# Substitutions in a nanobody against phosphoribosylglycinamide formyltransferase

The nanobody covered a mostly helical surface of a phosphoribosylglycinamide formyltransferase sequence from Sphingomonadales, where nonpolar side chains lay among charged ones. Nothing was measured: all structures and binding effects came from computation.

Target: MLAQTPVAIVPGDTAESLARRVQFAEHQLYPATLAAFVTRERSPDYLRGRVRELAMALPEADEVVSHGMPCFGIVKGKKFAYFTEDHHGDGKIALLVKISGADEQAALIEMDADRYYRPAYFGDGWVGIRLDLGDTDWDAIGEWLRKSWLAVAPKKLAGLMAVAEDF

Starting nanobody: QVQLQESGGGLVQPGGSLRLSCAASGSIFSNNRMGWYRQTPGNQRELVATISSGGRTNYADSLKGRFTISRENAENTVYLQMNSLKPEDTAIYYCKYLDISRGVSLNMYWGQGTQVTVSS

A model of the two together, with the target as the first chain:
Amino acid sequence: MLAQTPVAIVPGDTAESLARRVQFAEHQLYPATLAAFVTRERSPDYLRGRVRELAMALPEADEVVSHGMPCFGIVKGKKFAYFTEDHHGDGKIALLVKISGADEQAALIEMDADRYYRPAYFGDGWVGIRLDLGDTDWDAIGEWLRKSWLAVAPKKLAGLMAVAEDF
Amino acid sequence: QVQLQESGGGLVQPGGSLRLSCAASGSIFSNNRMGWYRQTPGNQRELVATISSGGRTNYADSLKGRFTISRENAENTVYLQMNSLKPEDTAIYYCKYLDISRGVSLNMYWGQGTQVTVSS
């Protein structure tokens, strides 16, 4: 959403003087609005909302707070994702998802250590994916969430997802 | 499927140099990371150096300065320039290829290895 700046109408204004005043206000607004727009992609509220939207689109997904952080799980089932801010003092805003194990974790970190990392206290079955780098690929995040969801879903529910994906 | 072909290994005297090459072919994803690991008998493979398709490098701390990794993207080929070689550098050198296709599909391949022997 773009902001608007009020522009005063004063006695003695001509069409030209008002137009110049409006143009000046727009020039001041554009740089500030652009700066706010760019930093929005790193804001915790924005990043959390994007993760929530994608995670909650998965079948039977539910959001709860666990250990002081938002997490996403299957209703009456296992957790498949965590949204973290400064987890144990790490200064990161990230998504944590299930992976197949230590070999996958190590390979992801080797591929891109700026983006993938070993999250504290989650073990080798999880990977952290930074969301605070300013270049998040949200299609890829959606696929990471789906993959994690499949790793923890009950067989019946996973089977229904597989059939839907074939269509 | 990705295939890796290493070359450039051999016997060299201490203080000498070698240049290893690894050419990747097959289903190459443009955003990838290639590099070199080495292994001595009875030990795990250890990192030597990696380089992304964008040119970002990573080196084992002890080897930075003596070894230089580079790549030619048009040929999907990476090179390891190894200078001031020591007997401790004797090992089988393996090429490794990584990509993440579609943002989530991790693909990893190893070459067959090339022997480097440093002895007087």

Numbering ran sequentially along each chain, without an antibody scheme. The binder's CDR3 lay across target residues E104 to Y116 and reached E143 and W144, while its framework Y37 hydrogen-bonded to target E110. Each variant was compared with the template, the best design up to that point.

## R56K+V104F

Binder R56, in CDR2, formed a salt bridge with target D114, and V104, in CDR3, rested against target E143 and W144. The variant was expected to fall far short of the template in binding. No reliable complex emerged. Lysine kept the charge, so crowding by phenylalanine was a plausible cause, though neither substitution was tested alone.

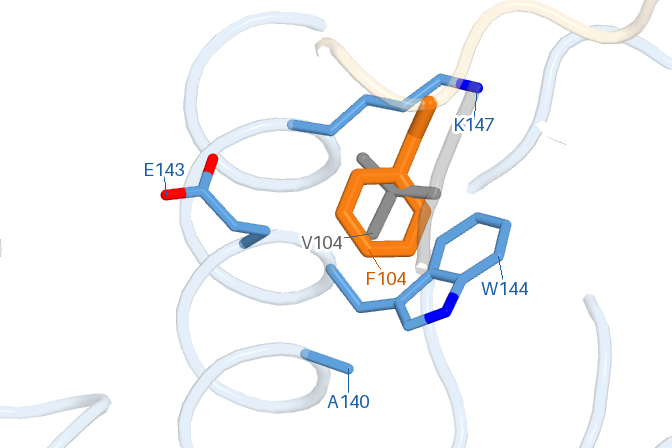
V104F beside target A140, E143, W144 and K147, with the old side chain gray, the new one orange and target residues blue. Here and below, any dashes link polar atoms that lie close in one sampled model; only those that persist from model to model count as bonds in the text.

## R33Q

Binder R33, in CDR1, lay against target E110 and M111 and hydrogen-bonded to their backbone. The predicted effect on binding was strongly unfavorable. The nanobody could not be placed with confidence, suggesting that the shorter, neutral glutamine could not replace arginine's reach and hydrogen-bond donors.

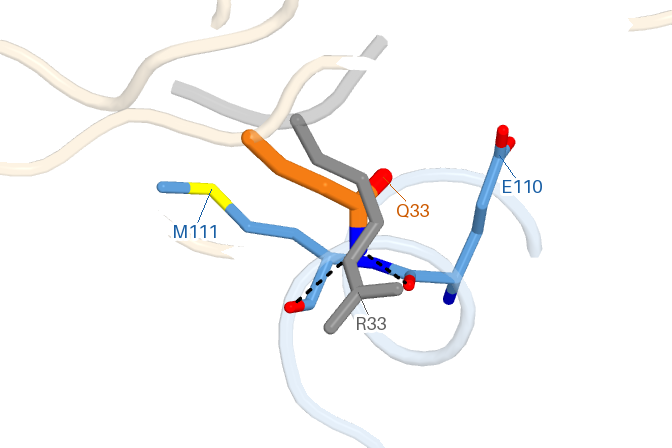
R33Q with target E110 and M111.

## D99A+S105D

In CDR3, D99 grazed target M111 and S105 had no lasting contact. With both substitutions, the modelled association improved, and the variant became the template.

A99 still only grazed M111, but D105 formed a salt bridge with target K147. Binder V104 gained contact with target A140, while binder G103 lost its backbone hydrogen bond to target W144. The new charge pair offered one explanation, and removing an acid near target E110 may also have helped.

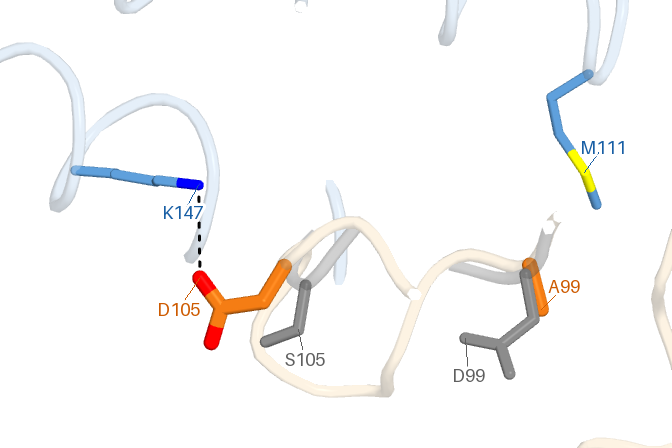
D99A+S105D with target M111 and K147.

## A99D+V104L

Binder A99 skimmed target M111. V104 sat against target A140, E143, W144 and K147, with a backbone hydrogen bond to K147. Following these substitutions, the nanobody was predicted to bind less tightly.

L104 lost A140. Binder I100 lost target L108, M111 and Y116, although binder N31 gained contact with M111. Either the longer leucine or the restored acid may have displaced the loop.

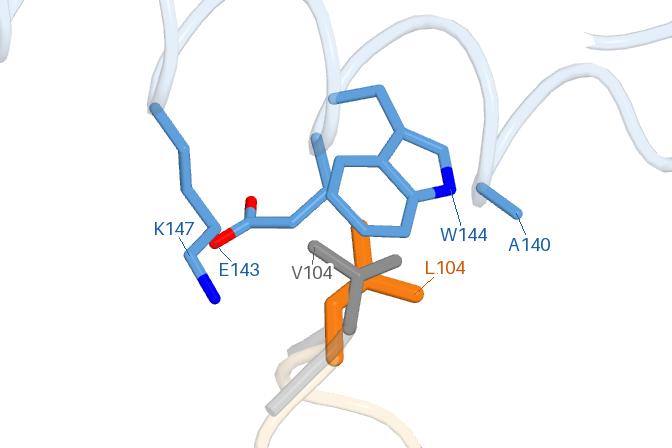
V104L among target A140, E143, W144 and K147.

## R102T+L106I

In CDR3, R102 brushed target E143, and L106 lay against target E104, A107 and L108. Recognition of the target was computed to continue about unaltered, and the template was kept. T102 remained marginal, while I106 held A107 and L108 but lost E104. Position 102 seemed to contribute little, and a similarly sized aliphatic residue apparently sufficed at 106.

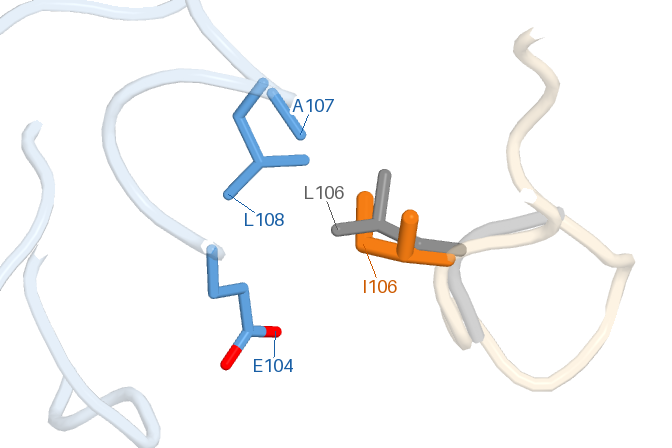
L106I with target E104, A107 and L108.

## N32S+L106F

Binder N32, in CDR1, had only a glancing contact with target M111, while L106 covered target E104, A107 and L108. The variant was expected to bind far less well than the template. Its placement was uncertain. An aromatic ring may have been too bulky against the helix, or serine may have altered the shape of CDR1.

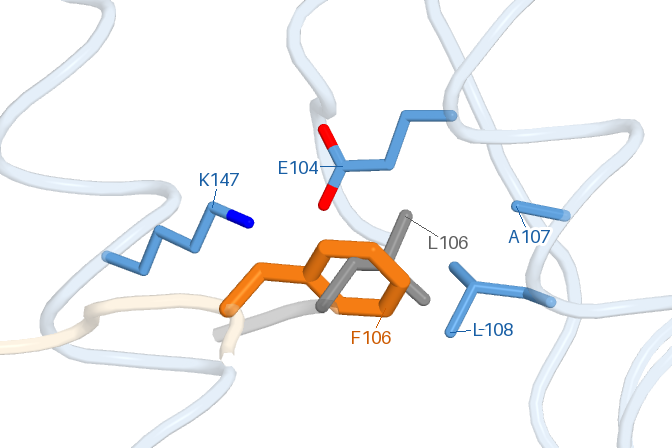
L106F near target E104, A107, L108 and K147.

## L98F+I100L

In CDR3, L98 contacted target A107, E110 and M111, and I100 contacted target L108, M111 and Y116. The pair was predicted to be strongly unfavorable for binding.

F98 lost A107, and L100 retained only M111. Binder V104 also lost its hydrogen bond to target K147, and binder L106 lost target E104. These scattered losses suggested that CDR3 had shifted, perhaps to accommodate the ring.

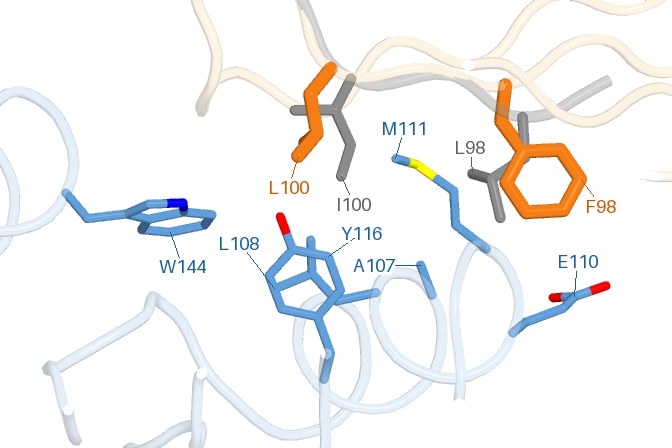
L98F+I100L with target A107, L108, E110, M111, Y116 and W144.

## N31W

Binder N31, in CDR1, lightly touched target M111. With tryptophan there, the modelled association deteriorated sharply. No dependable binding mode was found. So small an original contact did not explain this, though the indole may have lacked room.

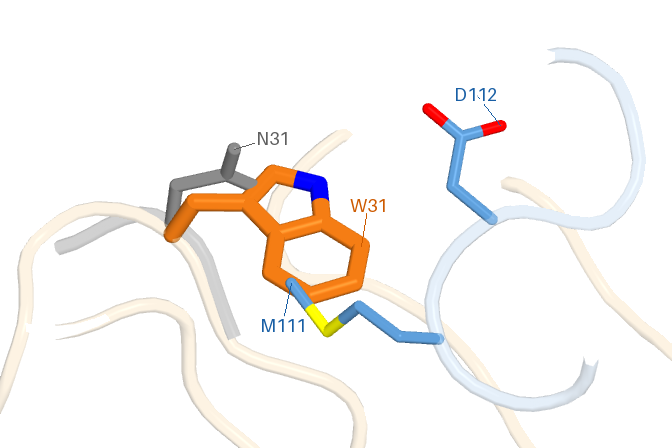
N31W near target M111 and D112, with the variant laid onto the earlier design's pose.

## L98G+I100P

Binder L98 and I100 together covered target A107, L108, E110, M111 and Y116. After both were replaced, the nanobody was predicted to bind much less tightly. The complex was poorly defined. Glycine removed a nonpolar side chain and proline restricted the backbone, so both the contact surface and the loop shape probably suffered.

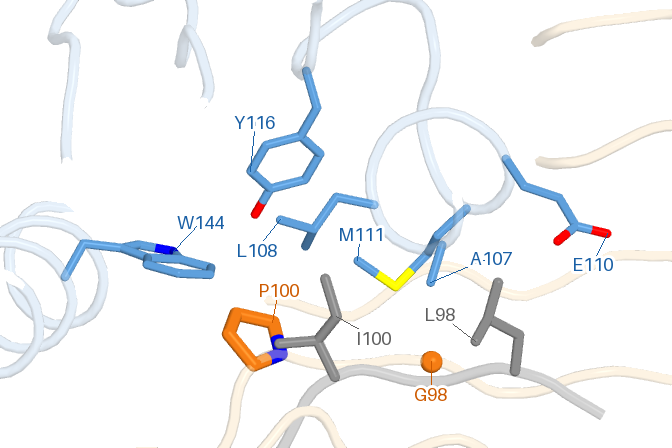
L98G+I100P with target A107, L108, E110, M111, Y116 and W144.

## N31T+G103M

Binder N31 grazed target M111, and G103, in CDR3, grazed target E143. Recognition was computed to deteriorate greatly, and no trustworthy arrangement emerged. The slight original contacts gave no explanation. Since tryptophan had also fared badly at 31, asparagine may have supported CDR1, but methionine's share remained unknown.

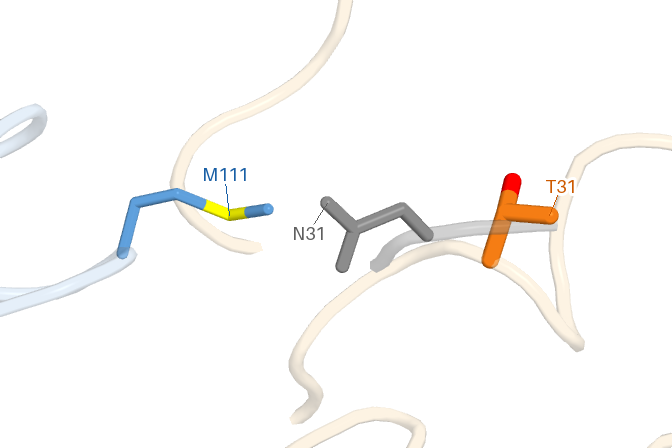
N31T beside target M111, with the variant laid onto the earlier design's pose.

## V104G

Binder V104 nestled among target A140, E143, W144 and K147. With glycine there, the variant was expected to fall well short of the template. The backbone hydrogen bond to K147 survived, but the side-chain contacts vanished. This lone substitution suggested that valine's nonpolar bulk mattered, although glycine's flexibility could have added to the cost.

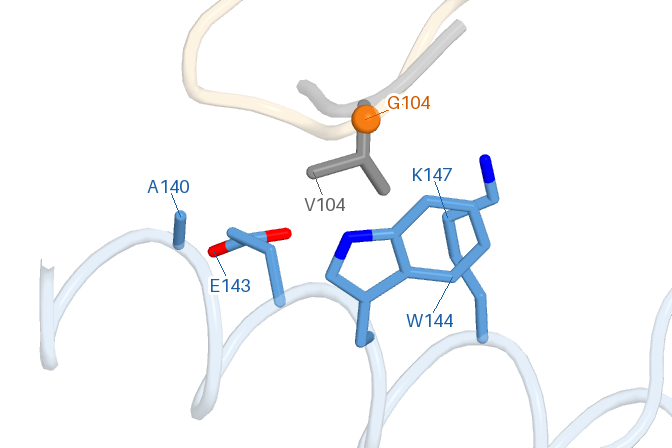
V104G among target A140, E143, W144 and K147.

## R56Y+G103R

Binder R56 paired with target D114, and G103 sat at the edge of target E143. The predicted effect on binding was favorable, and this variant became the template.

Y56 made no persistent contact. R103 lay along E143 and formed salt bridges with target E143 and E165, despite the nearby positive charge of target R146. These pairings probably outweighed the lost D114 bridge, though the substitutions were not separated.

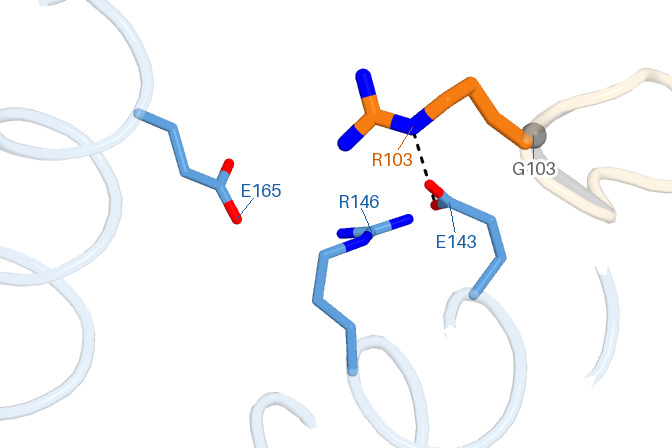
G103R with target E143, R146 and E165.

## L98A+A99D

Binder L98 rested against target A107, E110 and M111, and A99 skimmed M111. With these substitutions, the modelled association weakened severely. The nanobody had no convincing placement. Alanine probably left the helix poorly covered, and the returning aspartate may have compounded the loss.

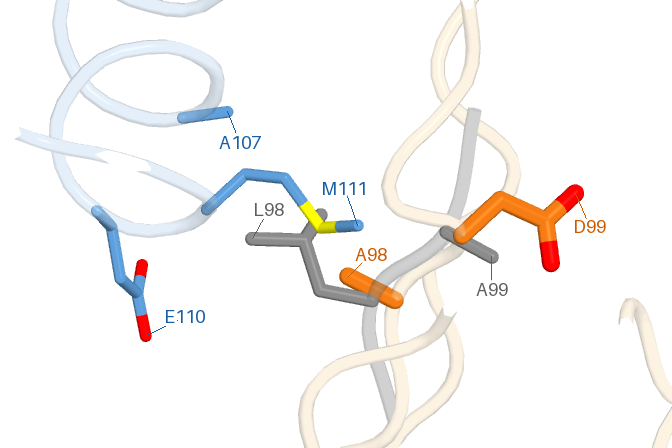
L98A+A99D with target A107, E110 and M111, the variant laid onto the earlier design's pose.

## N32L+K96P

Binder N32 brushed target M111, while K96, at the base of CDR3, lay against target E110 in a salt bridge. The variant was predicted to bind far less tightly, and no reliable complex was obtained. Proline removed the charge and could have distorted the strand leading into CDR3. A cost from leucine could not be excluded.

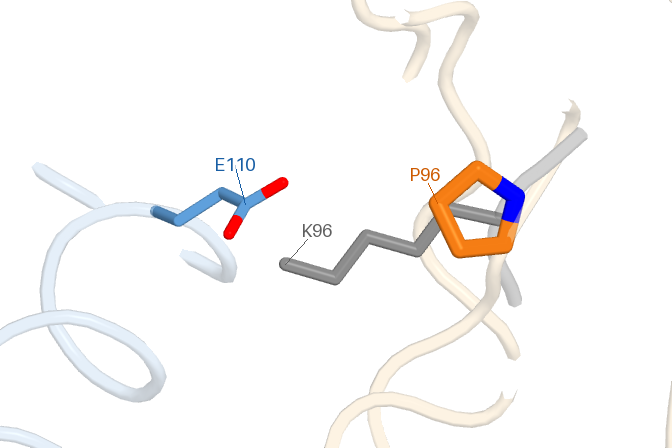
K96P beside target E110, with the variant laid onto the earlier design's pose.

## I100L

Binder I100 contacted target L108, M111 and Y116. With leucine there, recognition was computed to improve, and the variant became the template.

L100 kept those partners and also reached target W144. Branching one carbon farther from the backbone apparently suited this nonpolar patch. The result pointed to phenylalanine as the likelier problem in L98F+I100L, although the template had changed in between.

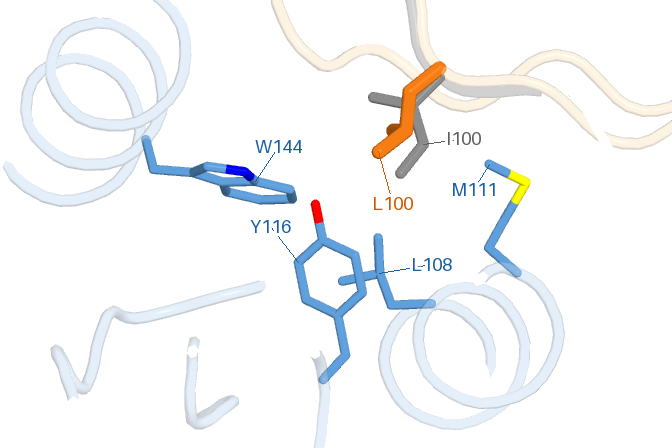
I100L among target L108, M111, Y116 and W144.

## L98N+L106I

Binder L98 covered target A107, E110 and M111, and L106 covered target E104, A107 and L108. The variant was expected to trail the template by a wide margin in binding.

N98 hydrogen-bonded to the backbone of A107 and still touched M111, but lost leucine's other contacts. I106 again lost E104, and binder L100 lost target L108 and Y116. Because L106I had been tolerated alongside R102T, the polar asparagine was the likelier cause.

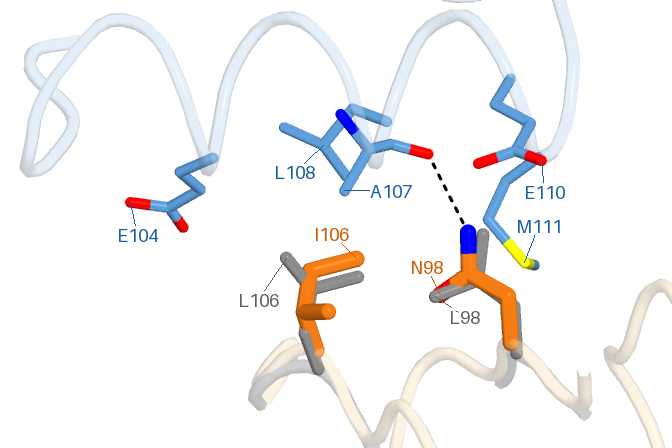
L98N+L106I with target E104, A107, L108, E110 and M111.

## The resulting design

The best design carried R56Y+D99A+I100L+G103R+S105D. It was predicted to bind far better than the starting nanobody, with a confidently modelled interface. In this model, binder R103 retained its salt bridge to target E143, but the one to E165 did not appear.

Final nanobody: QVQLQESGGGLVQPGGSLRLSCAASGSIFSNNRMGWYRQTPGNQRELVATISSGGYTNYADSLKGRFTISRENAENTVYLQMNSLKPEDTAIYYCKYLALSRRVDLNMYWGQGTQVTVSS

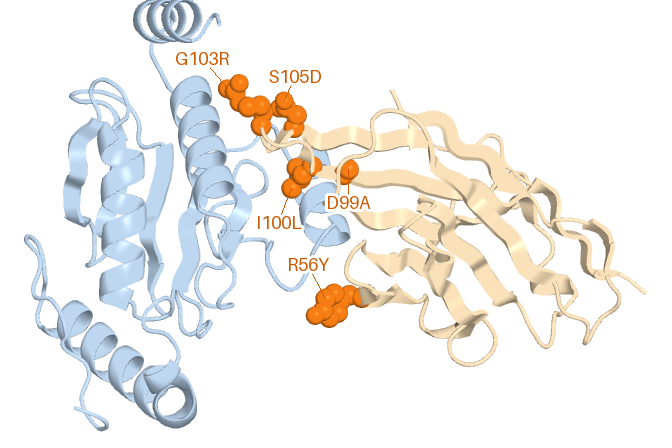
The whole final complex, with the target pale blue, the binder pale orange and side chains that differ from the start as orange spheres.

## What the target favored

The predictions favored aliphatic CDR3 side chains fitted closely to the target's helices: L98 against target A107, E110 and M111, L100 reaching target L108, M111, Y116 and W144, V104 against target A140 and W144, and leucine or isoleucine at 106.

Polar partners surrounded them. Binder R33 bonded to the backbone of target E110 and M111, and binder Y37 and K96 engaged E110. An acid at binder 105 facing target K147 and an arginine at 103 facing target E143 accompanied predicted gains, each with a second substitution. The bridge to target D114 appeared dispensable.

The predictions argued against glutamine at binder 33, tryptophan at 31 and glycine at 104. On evidence from paired substitutions only, they also disfavored aromatic rings at 98, 104 or 106, small or polar residues at 98, aspartate at 99, proline at 96 or 100, and replacing N32.